Q: A phenylalanine on a helix sits amid the binding site of this target, an unannotated protein from an Actinomycetota bacterium. The binder is a nanobody, numbered sequentially along its chain.

Target: MRFGCDGRDAATIYFDLHQRTLRHELYFLPAPEDQARKAELAIWVLQRNHDLYGTRFSMGPEGDIYLTGRLALEHLTVGELDRIIGVLYEVVERWFGAAVKIAYGPRT

Starting nanobody: QVQLQESGGGLVQPGGSLRLSCTASESINRIYLMGWYRQISGKERELVARIFLDDGATDYSDSVKGRFTITRDNTKNTVYLQMNSLKRGDTAVYYCNALLMKFLIPSNIWGQGTQVTVSS

Predicted starting complex, target first:
Amino acid sequence: MRFGCDGRDAATIYFDLHQRTLRHELYFLPAPEDQARKAELAIWVLQRNHDLYGTRFSMGPEGDIYLTGRLALEHLTVGELDRIIGVLYEVVERWFGAAVKIAYGPRT
Amino acid sequence: QVQLQESGGGLVQPGGSLRLSCTASESINRIYLMGWYRQISGKERELVARIFLDDGATDYSDSVKGRFTITRDNTKNTVYLQMNSLKRGDTAVYYCNALLMKFLIPSNIWGQGTQVTVSS
């Protein structure tokens, strides 16, 4: 069950430090209202994940879509942070518009 | 920070008409989708109408098809909802919504809401 909250999603790349890892998260797209559209979107993002490096699409418990990933702290460098941020921007630029059409486009 | 400015709500008799407008505050964002949702008292927020700003494709809930029309003015980052043949069941708070990208960051933005009341 979901309660209707108007969550502010002034979405930012979140970095969260846990023992031995740095986690990143970017809010990508709200869940569509329709279960068929949720399923279509879920399949589509899984297909995108096949070729992604350094991040992945994830679905939250409400059906919202995120870009997330983890990096072991022993591998953390300024160069790796720049790469992660660059991949996130590239994925968003390339795929956000298509995802919006899948999630909310007119039905035929 | 992007904000949505809504206007046009109010009190109207059954069968009447109202026109809502919603303007996004910044013109340099890429806005993909705008529309209205409504919250009828005691119910969850539901889609009313939405429009893609690139090609003008629209989607309407079944409860408003034929009565409501959403249109766009991309030069002003504005959408309009023309609401005709209003019924008492259309009484709700109407919220503008936009899906956009600000500096390559996806954002889901909501307006403050405007009350529409259909009553004698």

How do they meet?

A: All structures and outcomes here come from a prediction model, and none from an assay. The nanobody's CDR1 and CDR3 loops flank that residue, target Phe96, while CDR2 reaches target Lys101 and Tyr104.

Q: What does phenylalanine in place of Leu33, in the binder's CDR1, do?

A: The mutant is inferior by the score. Both side chains touch target Val100 and Tyr104, but binder Phe52 loses Val100, so the ring may crowd its neighbor.

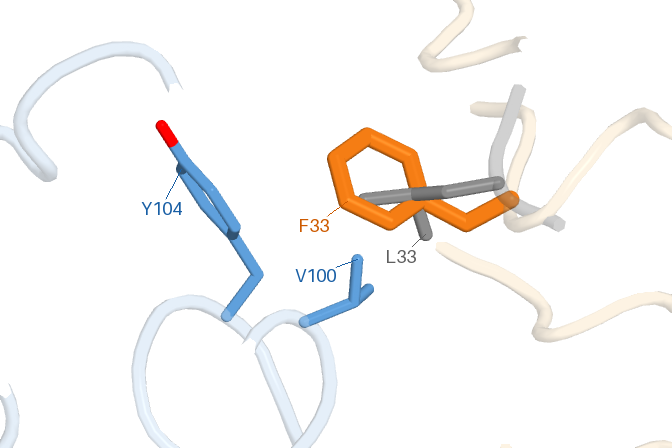
Phenylalanine replaces Leu33 beside target Val100 and Tyr104, with the old side chain gray, the new orange and the target blue. Only one of the repeated predictions is pictured each time, with dashes for its possible hydrogen bonds; the description keeps to bonds found in a majority of the models.

Q: And leucine in place of Phe52 in CDR2, with arginine for Met101 and serine for Ile105 in CDR3?

A: They are predicted to strengthen binding, and this mutant becomes the incumbent. Arginine keeps methionine's packing on target Val92 and Phe96 and adds a salt bridge to Glu93. Serine trades target Ala11 for a hydrogen bond to Thr12's backbone, while leucine retains only Gly105 of the ring's partners. The pose shifts, and no substitution can take sole credit.

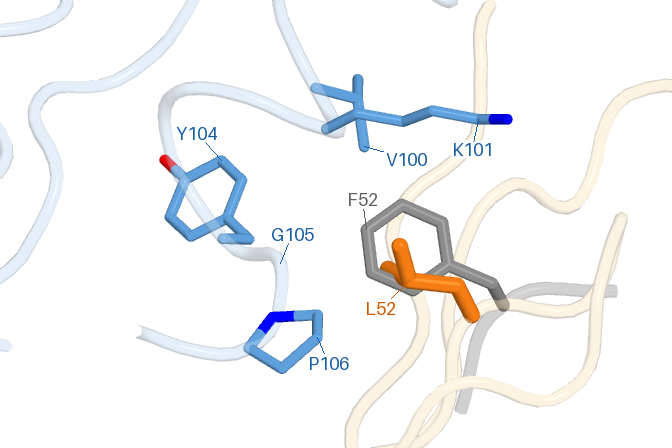
Leucine replaces Phe52 near target Tyr104 and Gly105.

Q: What about phenylalanine back in place of Leu52, with valine for Lys102 in CDR3?

A: The score is about level, so the incumbent stays. The ring regains target Val100, Lys101 and Tyr104, but valine gives up lysine's salt bridge to target Asp9. The effects may cancel.

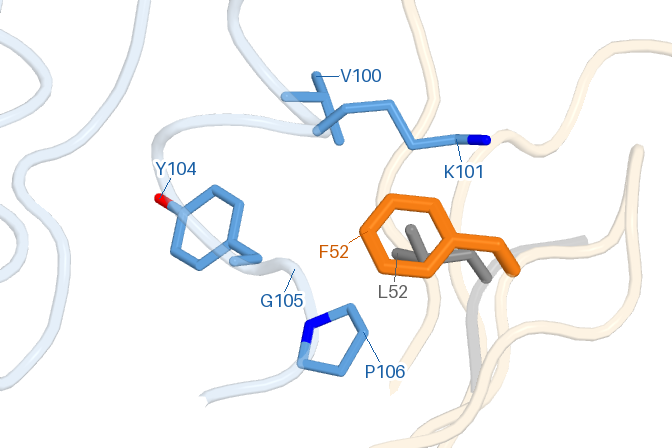
Phenylalanine replaces Leu52 near target Val100, Lys101 and Tyr104.

Q: Leucine in place of Arg101 and isoleucine in place of Pro106, both in CDR3?

A: This mutant is far inferior by the score. No reliable pose emerges. Proline had nestled against target Tyr27, Phe28, Pro30 and Phe96, and its rigid ring may shape the loop, though arginine's salt bridge is removed too.

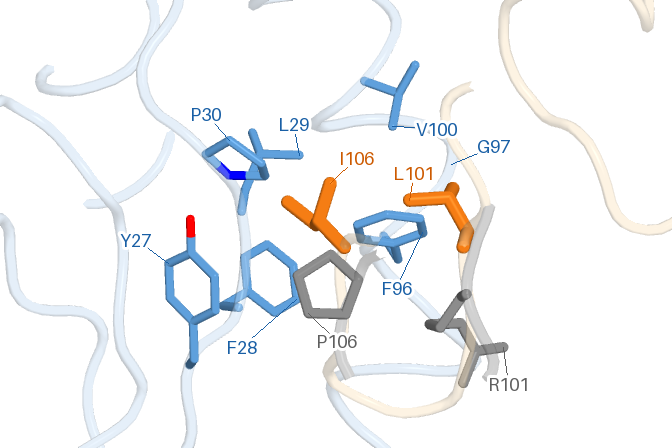
Isoleucine at 106 and leucine at 101, overlaid on the earlier pose, near target Phe28 and Phe96.

Q: Glutamate in place of Asp55 in CDR2, with tyrosine for Arg101?

A: Binding is predicted to weaken greatly. The model cannot place the binder with confidence. The old residues formed salt bridges with target Lys101 and Glu93, respectively; glutamate keeps the charge at greater length, while tyrosine loses it.

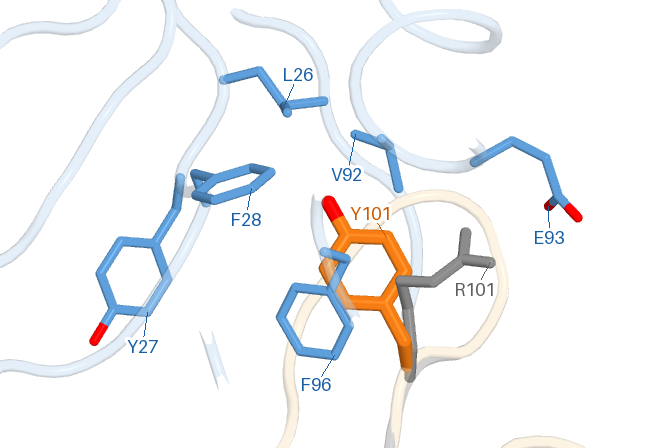
Tyrosine replaces Arg101 near target Glu93 and Phe96.

Q: How does CDR3 take isoleucine in place of Leu99 and tyrosine in place of Pro106?

A: The result is inferior by the score. Isoleucine keeps target Tyr104 but loses Pro30, and tyrosine loses target Phe28. The pose moves, breaking the hydrogen bond from binder Tyr37 to target Glu33.

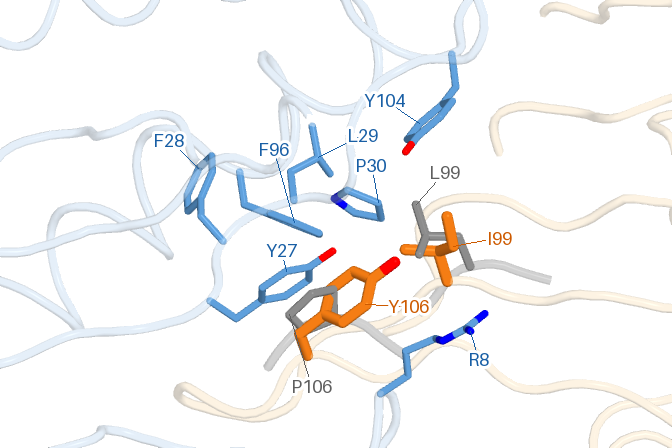
Tyrosine at 106 and isoleucine at 99 near target Phe28, Pro30 and Tyr104.

Q: Asparagine in place of Tyr32 in CDR1, with arginine for Leu52?

A: A large weakening of binding is predicted, with no trustworthy pose. Tyrosine had covered target Phe96, Gly97 and Val100, a nonpolar patch that probably suits asparagine poorly. Arginine may also be repelled by target Lys101.

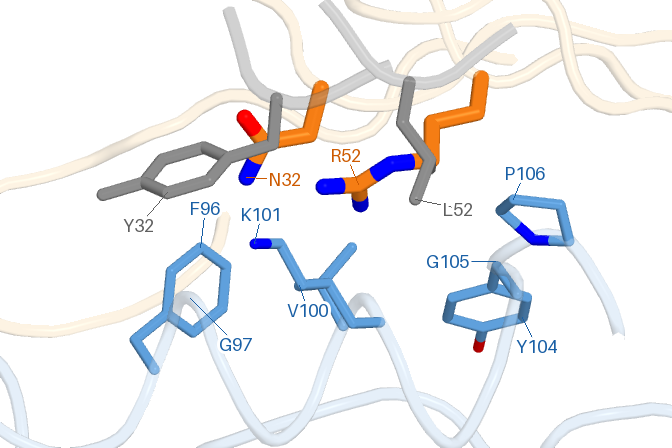
Arginine at 52 and asparagine at 32 near target Phe96 and Lys101.

Q: Glycine in place of Ala57, in CDR2?

A: It is superior by the score and gives the new incumbent. Alanine's contact with target Pro106 nearly vanishes, and binder Arg50 no longer sits close to the like-charged target Arg37. Glycine's flexibility may let the loop ease that repulsion.

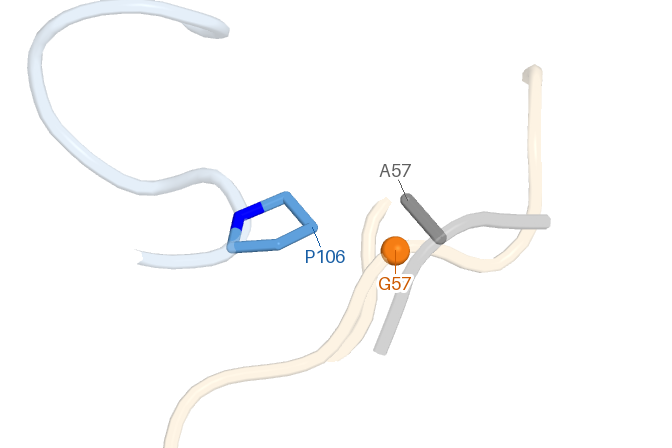
Glycine replaces Ala57 beside target Pro106.

Q: Tryptophan in place of Tyr32, with glycine for Phe103 in CDR3?

A: The pair is predicted to strengthen binding and is carried forward. Tryptophan rests on target Phe96 and Gly97 but leaves Val100, and glycine drops phenylalanine's contact with target Asp9. Contacts alone don't explain the gain, though a broad ring may fit well over Gly97, which has no side chain.

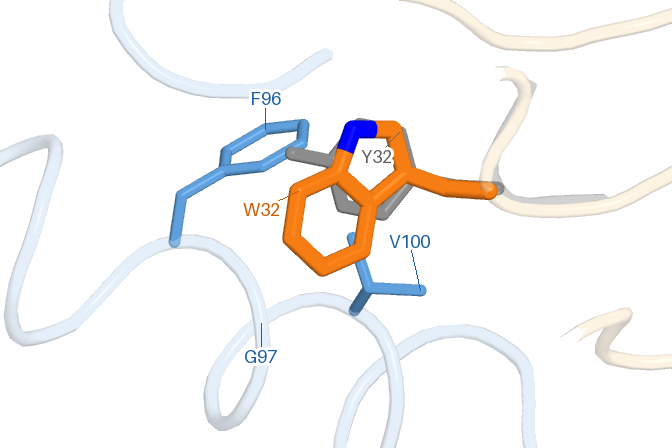
Tryptophan replaces Tyr32 near target Phe96, Gly97 and Val100.

Q: And serine in place of that Trp32?

A: By the score, it is inferior. Serine touches target Val100 but neither Phe96 nor Gly97. As a lone substitution, it suggests that covering those two with a ring matters.

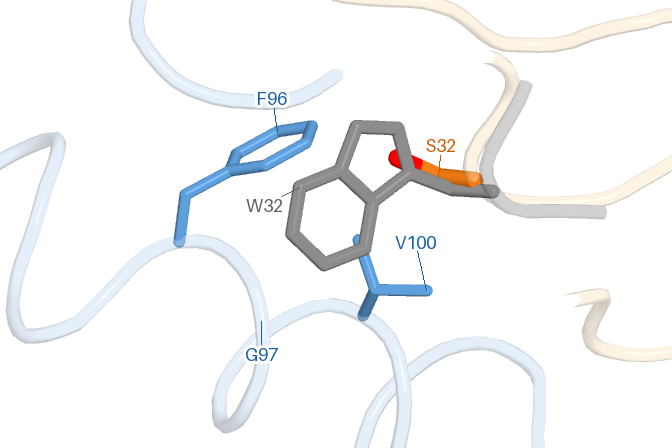
Serine replaces Trp32 near target Phe96, Gly97 and Val100.

Q: Glutamate in place of Asp59 in CDR2, with valine for Leu104 in CDR3?

A: These are predicted to weaken binding sharply. Aspartate paired with target Arg37 and Arg107, whereas glutamate holds only Arg37. Leucine lay against target Ile13, Leu26, Tyr89 and Val92; valine, perhaps too short, makes no lasting contact. Either loss could be responsible.

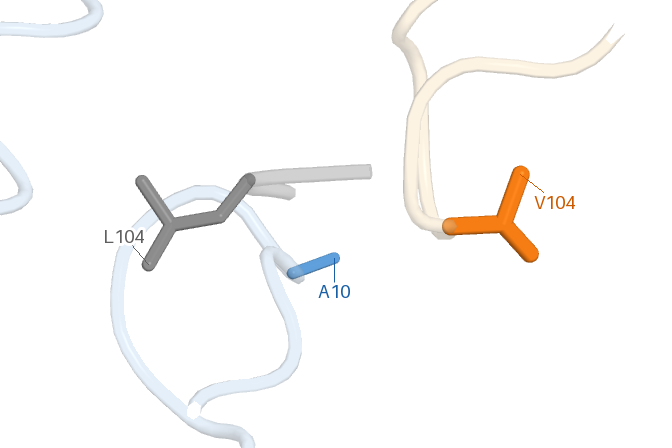
Valine replaces Leu104, with the old binder overlaid on the new pose and target Ala10 shown.

Q: Threonine in place of Arg50 in CDR2, methionine for Leu52 and glutamine for Ser105?

A: The mutant scores as far inferior. Threonine bonds to the backbone of target Tyr104 but forfeits arginine's salt bridge to Glu33, which binder Tyr37 also releases. Methionine swaps target Tyr104 for Val100, and glutamine meets target Ala11. Leaving Glu33 without these partners is a plausible cause.

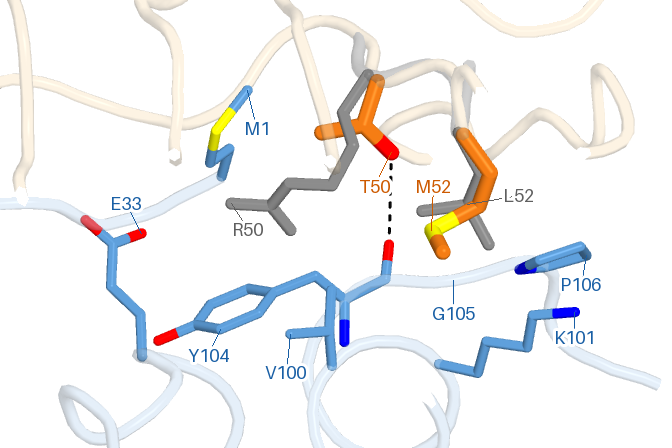
Methionine at 52 and threonine at 50 near target Glu33 and Tyr104.

Q: Phenylalanine in place of Leu52, with lysine for Pro106?

A: Predicted binding weakens greatly, and the pose is uncertain. Phenylalanine was tolerated at 52 earlier, so suspicion falls on lysine, which puts a charge where proline met the target's aromatic rings.

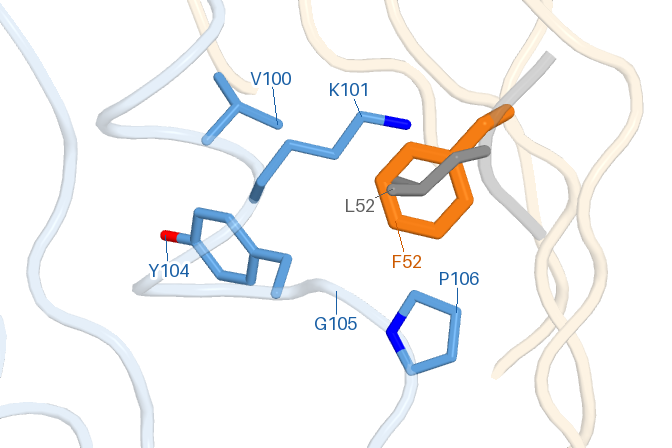
Phenylalanine replaces Leu52 near target Lys101 and Tyr104.

Q: Tyrosine in place of Leu104?

A: Predicted binding is essentially unchanged, and leucine stays. The ring keeps target Tyr89 and Val92 while exchanging Ile13 and Leu26 for Thr12 and Glu93, apparently an even trade.

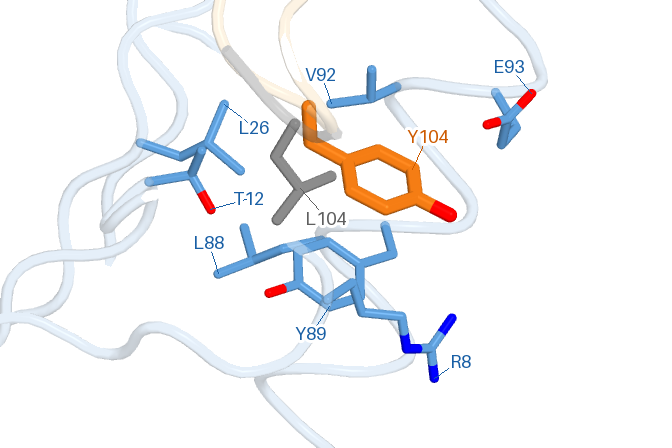
Tyrosine replaces Leu104 near target Tyr89 and Val92.

Q: Threonine in place of Ser105?

A: It roughly ties with the incumbent, which is kept. Serine by now only grazes target Ala10, Ala11 and Thr12, and threonine's contact with target Tyr27 seems to add little.

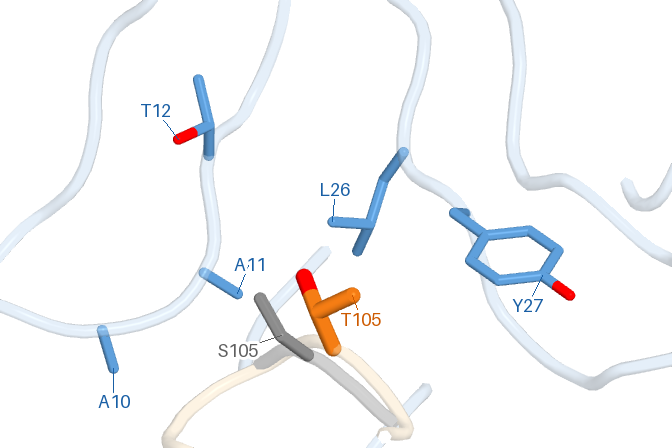
Threonine replaces Ser105 near target Ala11 and Tyr27.

Q: Leucine in place of Arg101, with isoleucine for Ser105?

A: This one is inferior by the score. Leucine preserves packing on target Val92 and Phe96, and isoleucine reaches target Ala11, Ile13, Leu26 and Tyr89. But the pose shifts and binder Leu104 loses Ile13 and Leu26, so isoleucine may be displacing its neighbor.

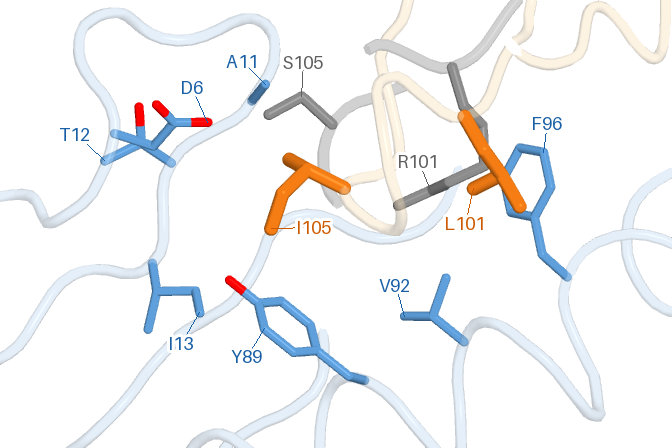
Isoleucine at 105 and leucine at 101 near target Ile13, Tyr89 and Phe96.

Q: Which design comes out best?

A: The one with Trp32, Leu52, Gly57, Arg101, Gly103 and Ser105. It is far superior to the start by the score, with a confidently predicted interface.

Its sequence: QVQLQESGGGLVQPGGSLRLSCTASESINRIWLMGWYRQISGKERELVARILLDDGGTDYSDSVKGRFTITRDNTKNTVYLQMNSLKRGDTAVYYCNALLRKGLSPSNIWGQGTQVTVSS

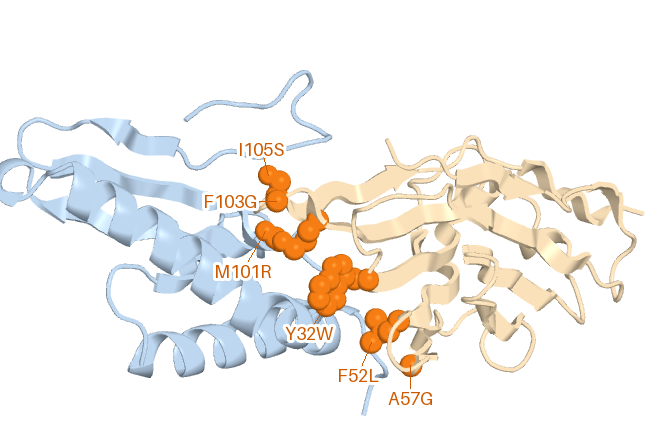
The whole final complex, target pale blue and binder pale orange, with side chains that differ from the start as orange spheres.

Q: What does this target want from a binder?

A: The predictions favor nonpolar cover around target Phe96, from a large aromatic at binder position 32, proline at 106 and arginine's long side chain at 101. They favor leucine or tyrosine at binder 104 against target Tyr89 and Val92, and leucines at 33 and 99 against target Tyr104.

Charges complete the interface: binder Arg50, helped by Tyr37, meets target Glu33; binder Asp54 and Asp55 meet target Lys101; and binder Asp59 meets target Arg37 and Arg107. Glycine suits binder position 57, and serine or threonine suits 105.

The predictions discourage phenylalanine at binder 33 and small polar residues at 32. Replacing binder Arg50, Arg101 or Pro106, or shortening Leu104, also looks risky, although those changes only appear alongside others.